# Editing a minibinder against a grass wall-associated receptor kinase

The target, a wall-associated receptor kinase galacturonan-binding domain-containing protein from Poaceae, or possibly one domain of it: YNPFQQKADCSRLCGNISVPYPFGLEEGCFARKLFHLNCTDANSSTLRLDNYNQVTAIHVEEGVVQLKHAGSGKDDREFIAIDGEPHLYDGPWEYSISVGWAVANLTCPEAKQNASGYACISTNSSCVPMNSTSGYVGYRCNCTAGFHGNPYIQNGCIGKEH

The starting binder: MFTREEIKELLRRLGFNIDDDDDDDSYQILGVEQYRKNGDIYIEVEAVRKDDDGEPFYFIIFIEIKKKKRR

Folding the sequences together gives this model.
Amino acid sequence: YNPFQQKADCSRLCGNISVPYPFGLEEGCFARKLFHLNCTDANSSTLRLDNYNQVTAIHVEEGVVQLKHAGSGKDDREFIAIDGEPHLYDGPWEYSISVGWAVANLTCPEAKQNASGYACISTNSSCVPMNSTSGYVGYRCNCTAGFHGNPYIQNGCIGKEH
Amino acid sequence: MFTREEIKELLRRLGFNIDDDDDDDSYQILGVEQYRKNGDIYIEVEAVRKDDDGEPFYFIIFIEIKKKKRR
């Protein structure tokens, strides 16, 4: 039994945005509740991380989620307060925000101790540590050299063409 | 370069809940790395918050700030 196994008929699209495992739109389609995303509005086209943050892309191999600037429905320059606040306020700025995530709060050795709980299930995948300098730990998965795709699904890492 | 408190305020304006002891979904900042490259500003924020089971969960928040061309 692998707790990272997903059901067979998961929806994987919200508008034009691909929602790959370990993220999911419905029960049985995400690895953890933190990876449950909501596809909202009448045409199911707005992908939300929560009520405040809209997701614009999920890059599973890089381990990041790209966010739309949630605090500014206005020009991005007005995001930066100027009344006695940080030094960044003196020019027109364009910014991007992304969040790097771990699939579980384990070191790679710890994760591999329980094969049934190990998230890197693809052939040609490997564990990538995501450790803080403050002692917090996590891992994500990567396809090994020469391969690309989704290391979190069976046979998800596919040989690159050169 | 930004102070820790300036980074927290930046993150709050970006929609992140920072250092709210009454909210389990708030992020605690563990560390900040920042640098400039070609006039652009890059900030990497190490953070933790609790998941639904109360376990600490590690994140890195990447902020890239680029200067728009002036007219």

The binder's third strand pairs with target E94, S96, S98 and G100, while its helix rests against target F79, Y95 and I97. No experiments are used here: all structures and binding effects are computational predictions.

Each candidate is made from and compared with the template, the best design so far. Residues belong to the binder unless marked as the target's.

## D52->I / F57->D / I63->H

Q: Strand residue D52 touches target K33, F57 lies against target R32, L34 and A102, and I63 grazes target S96. What follows from replacing all three?

A: A large predicted loss. No reliable binding arrangement emerges. Making two hydrophobic positions polar may be responsible, but the edits cannot be separated.

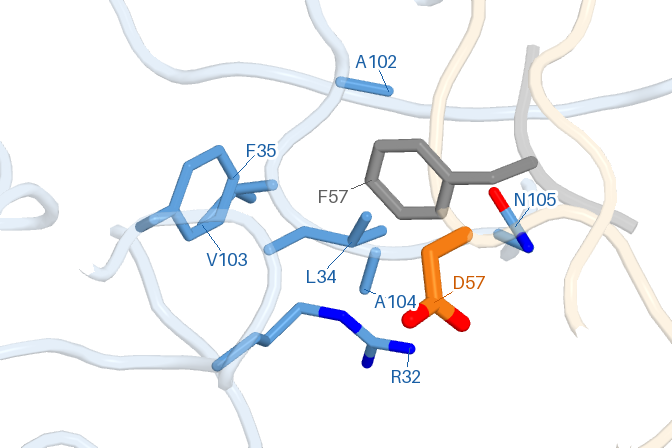
F57->D, overlaid on the earlier pose near target R32, L34 and A102, with the old side chain gray, the new orange and the target blue. Dashes in these pictures mark polar contacts in a single prediction; the text follows the consensus of the predictions, so the two can differ.

## I65->L / K68->R

Q: I65, on the pairing strand, contacts target W93 and Y95; loop residue K68 meets target P92, W93 and E94. How do these conservative edits fare?

A: Predicted binding is essentially unchanged. L65 keeps both aromatic partners. R68 forms salt bridges with target D75 and E94, perhaps offset by repulsion from target R77.

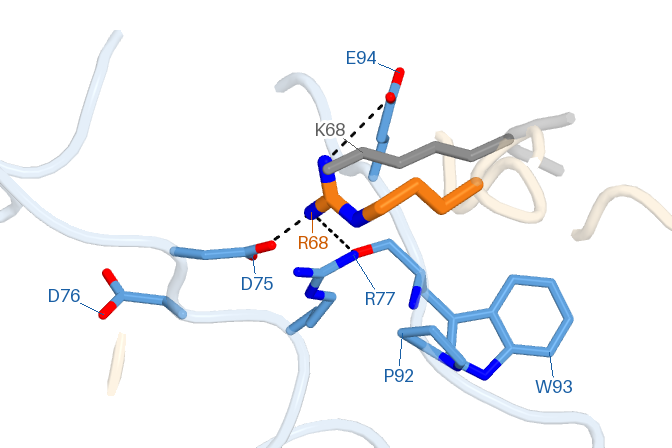
K68->R beside target D75, R77 and E94.

## E9->K

Q: Helix residue E9 has no lasting target contact. What does reversing its charge do?

A: The candidate comes out level in the prediction. K9 only brushes target I82, suggesting a peripheral position.

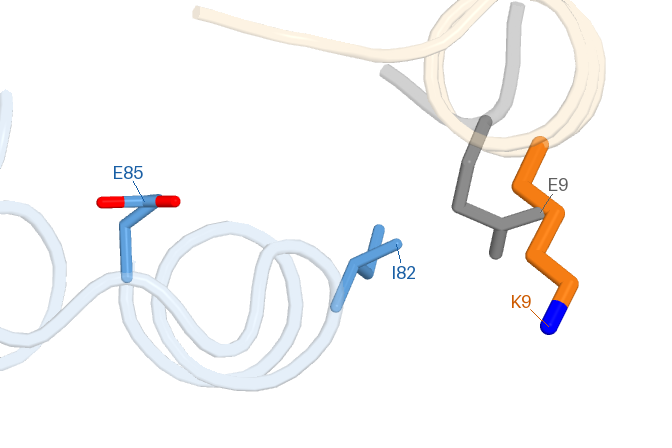
E9->K near target I82 and E85.

## I63->E

Q: I63, midway along the pairing strand, hardly reaches target S96. What happens with glutamate there?

A: Predicted binding is sharply reduced, and the binder finds no convincing placement. Target contacts do not explain this; isoleucine may instead support the binder's own fold, which a charge could disturb.

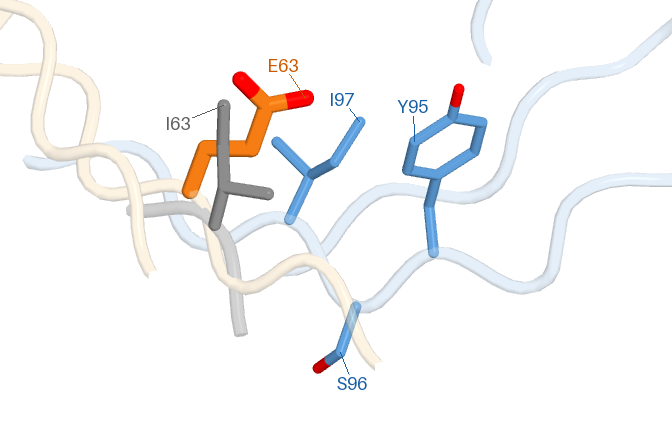
I63->E near target Y95, S96 and I97.

## L10->V / E46->N / I60->E

Q: Helix residue L10 touches target F79. In the strands, E46 hydrogen-bonds to target T133, and I60 pairs with target G100 beside target M130. What do these edits bring?

A: No clear predicted gain or loss. N46 loses its contacts, but V10 and E60 keep theirs. Backbone pairing needs no particular side chain, which may explain the tolerance at 60.

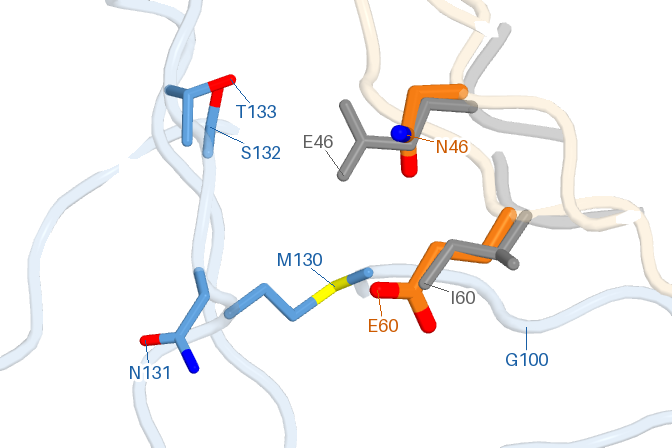
I60->E and E46->N near target G100, M130 and T133.

## R13->Q / L14->F

Q: In the helix, R13 leans on target F79, and L14 on target H69, Y95 and I97. How do glutamine and phenylalanine compare?

A: The calculation rates them about even with the template. Q13 merely skims target F79, while F14 contacts target A70, Y95 and I97, apparently preserving the hydrophobic cover.

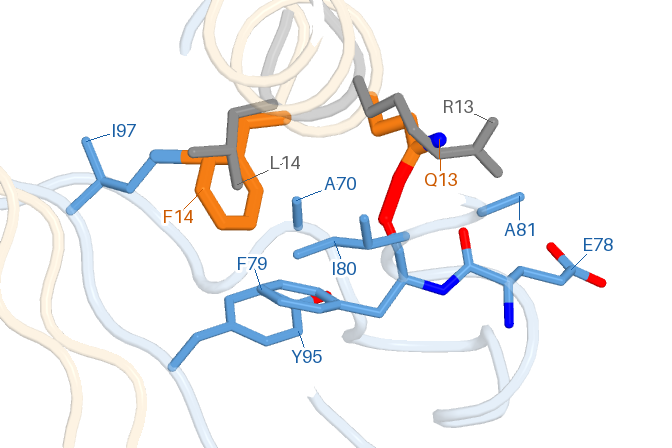
L14->F and R13->Q near target F79, Y95 and I97.

## F16->H / E64->Q

Q: Loop residue F16 covers target I97 and V99, and E64 pairs with target S96. What is the effect of editing both?

A: The candidate comes out behind in the prediction. Q64 keeps the backbone bond, but H16 only grazes target N53, L67 and I97. Lost hydrophobic packing is the likelier cause, though neither edit is tested alone.

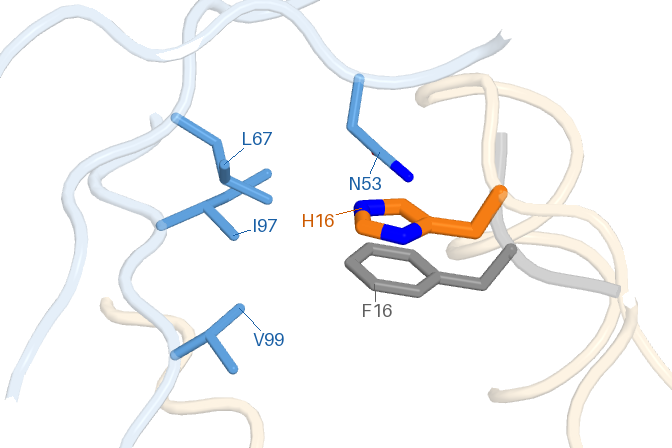
F16->H near target L67, I97 and V99.

## L10->W / I65->M

Q: L10 touches target F79, and I65 touches target W93 and Y95. What do tryptophan and methionine do here?

A: Predicted binding holds roughly steady. W10 contacts target I80 and Y95 instead, and M65 retains both rings. Both positions seem to accept varied hydrophobic shapes.

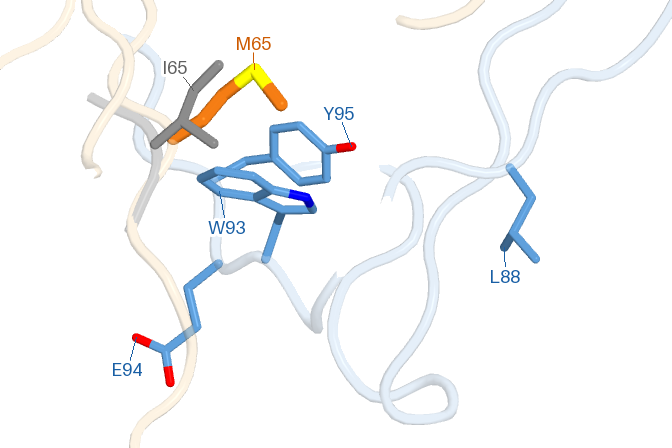
I65->M beside target W93 and Y95.

## L30->V / D51->E / I63->K

Q: Strand residue L30 contacts target S134 and Y136, D51 forms a salt bridge with target R32, and I63 skims target S96. How does this combination fare?

A: It is strongly disfavored by the calculation. The binder shifts, E51 loses the salt bridge, V30 bonds to target S134 through backbone, and K63 makes only glancing contacts. Given I63->E, a charge at 63 is suspect, but the other edits may contribute.

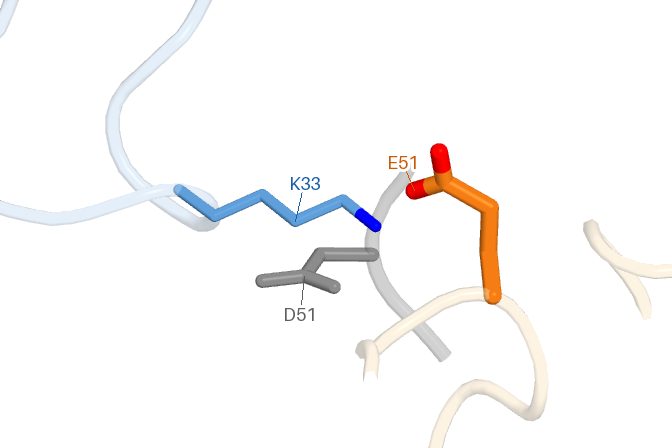
D51->E near target K33, with the old binder overlaid on the new pose.

## V48->W

Q: V48, in the second strand, rests on target Y136. What does a much larger side chain do?

A: Predicted binding barely moves. W48 has no persistent target contact, so the original packing appears dispensable.

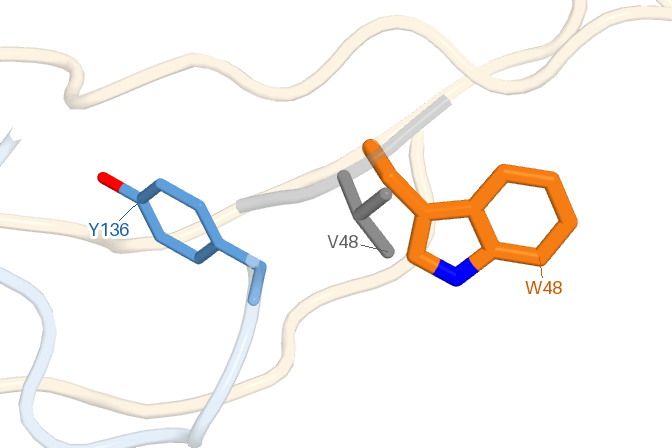
V48->W near target Y136.

## L30->M / K68->H

Q: L30 meets target S134 and Y136, and K68 meets target P92, W93 and E94. What changes with methionine and histidine?

A: The candidate is neither favored nor disfavored by the calculation. M30 keeps target Y136, and H68 retains all of lysine's partners, suggesting that a full positive charge is unnecessary.

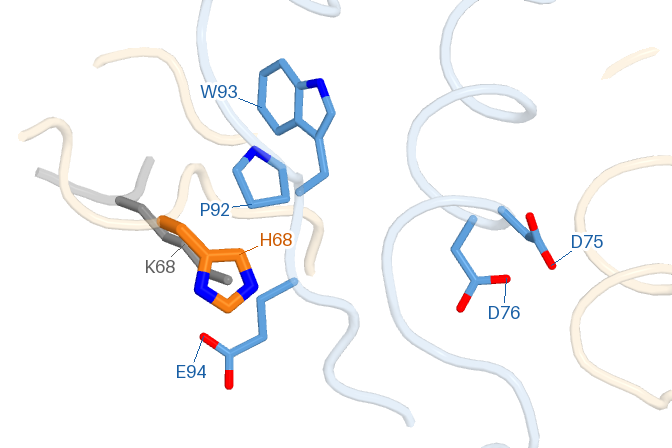
K68->H beside target P92, W93 and E94.

## F57->W / F62->M

Q: On the pairing strand, F57 contacts target R32, L34, A102, A104 and N105, and F62 bonds to target S98's backbone. How do these replacements compare?

A: They come out about level in the prediction. W57 keeps most partners, and M62 adds packing against target V64 and S98. D51 loses its salt bridge, possibly cancelling a benefit.

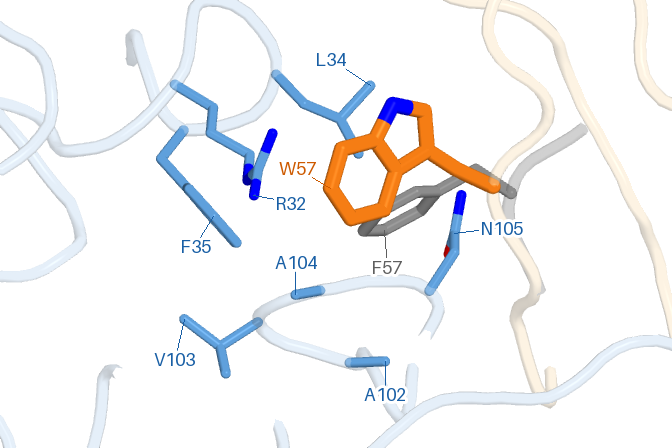
F57->W near target R32, L34 and A104.

## E6->K / F57->Q

Q: Helix residue E6 touches target P86, and F57 covers the patch around target L34. What follows from lysine and glutamine?

A: Predicted binding is about the same. K6 meets target D83; Q57 touches target L34 and hydrogen-bonds to target R32, which loses its bridge to D51. An aromatic ring at 57 seems optional.

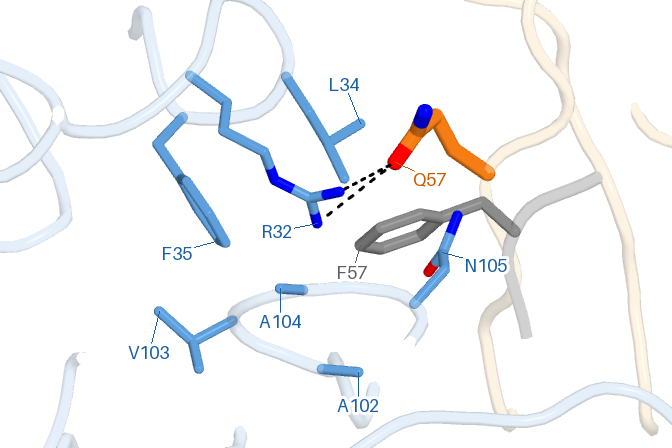
F57->Q near target R32 and L34.

## F62->W

Q: F62 engages target S98 through backbone pairing. What does a larger ring do?

A: It gives a predicted gain and joins the template. W62 keeps the pairing and lies across target S98, V99 and G100. The broad indole probably covers surface left open by glycine's lack of a side chain.

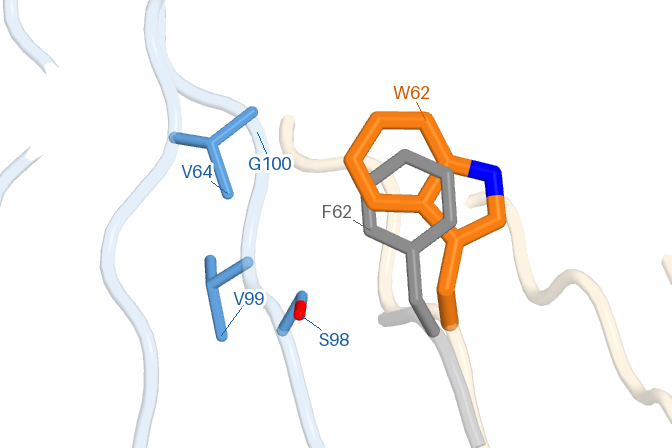
F62->W beside target S98, V99 and G100.

## W62->M

Q: W62 now spans target S98 to G100. How does flexible methionine compare?

A: Predicted binding is little changed, and tryptophan stays. M62 contacts target V64, S98 and V99, so side-chain packing may matter more than the ring itself. Methionine showed no advantage alongside F57->W, however, leaving its standing uncertain.

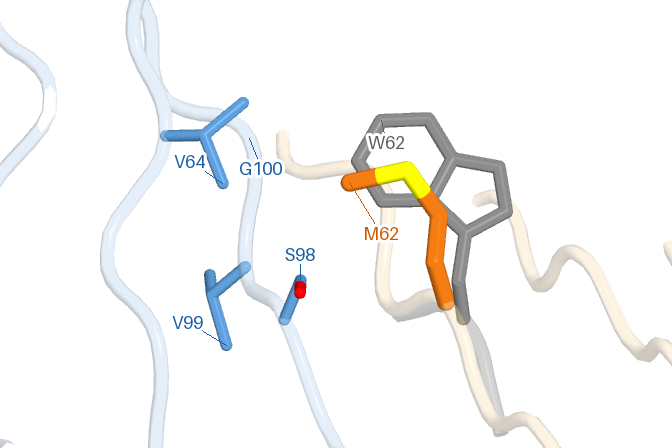
W62->M beside target V64, S98 and V99.

## F57->L / I61->N

Q: F57 contacts target R32, L34, A104 and N105; nearby I61 brushes target I97, S98 and V99. What do these edits do?

A: The candidate falls far behind in the prediction. L57 bonds to target A102 and N61 to target S98, but I60 loses its pairing with target G100. Since 57 tolerates other replacements, polar N61 may be disturbing the strand, though it is not tested alone.

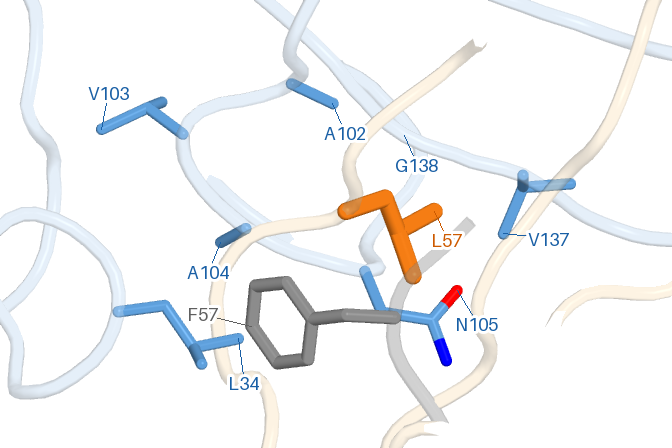
F57->L near target L34, A102 and N105.

## R13->H / L30->I / F57->I

Q: R13 touches target F79 and makes a backbone hydrogen bond with target H69, L30 now only grazes target S134, and F57 sits by target L34. How does this trio fare?

A: Predicted binding is improved, and all three enter the template. H13 keeps the bond, I30 engages target S134 and Y136, and I57 contacts target R32, L34, A102 and A104. Y58 gains backbone pairing with target A102. Isoleucine's preference for strands may help, but no single edit can be credited.

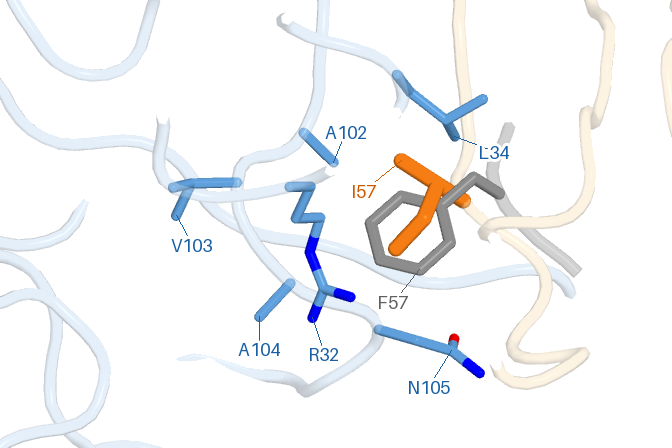
F57->I near target R32, L34 and A104.

## D21->E / Y27->W

Q: In a binder loop, D21 has no lasting target contact and Y27 just reaches target L49. What happens when both grow?

A: The pair is favored by the calculation and is kept. E21 stays clear, while W27 packs against target L49 and V99 and hydrogen-bonds to target D50. N17 and D23 now reach target Y52. Indole, hydrophobic yet a hydrogen-bond donor, plausibly anchors the loop, although E21 may contribute.

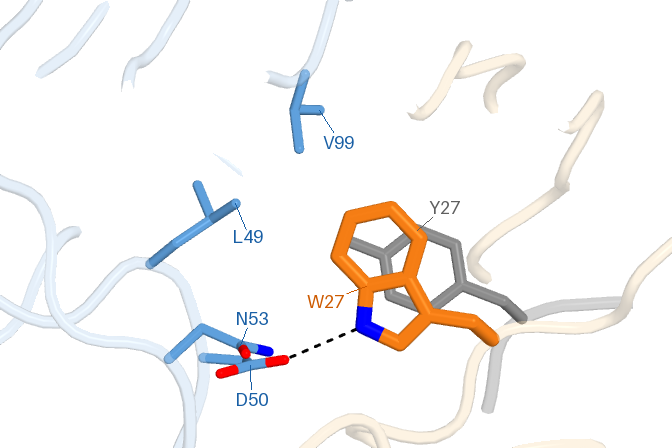
Y27->W beside target L49, D50 and V99.

## The resulting design

The best design carries R13->H / D21->E / Y27->W / L30->I / F57->I / F62->W and comes out far ahead of the start in the prediction, with a confidently modelled interface.

Its sequence: MFTREEIKELLRHLGFNIDDEDDDDSWQIIGVEQYRKNGDIYIEVEAVRKDDDGEPIYFIIWIEIKKKKRR

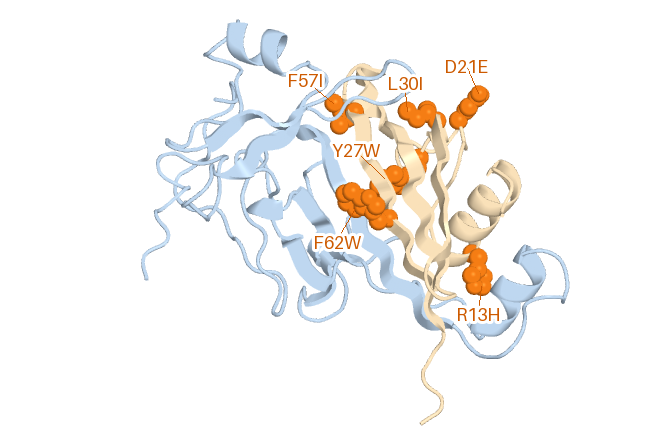
The final complex, with the target pale blue, the binder pale orange and the changed side chains as orange spheres.

## What this target wants

The predictions favor a strand whose residues 58, 60, 62, 64 and 66 pair with the backbone from target A102 to E94. Tryptophan at 62, or perhaps methionine, covers that strand. Hydrophobic residues at 10, 14, 16 and 65 suit the surface around target F79, W93, Y95 and I97.

As parts of combined edits, the predictions also favor tryptophan at 27 by target L49 and D50, and isoleucines at 30 and 57 by target Y136 and L34. Positions 9, 48 and 68 appear permissive.

Above all, they favor keeping isoleucine at 63 despite its slight target contact: every polar or charged replacement tried accompanies a large predicted loss. Polar residues at 16 and 61 also look best avoided, on less direct evidence.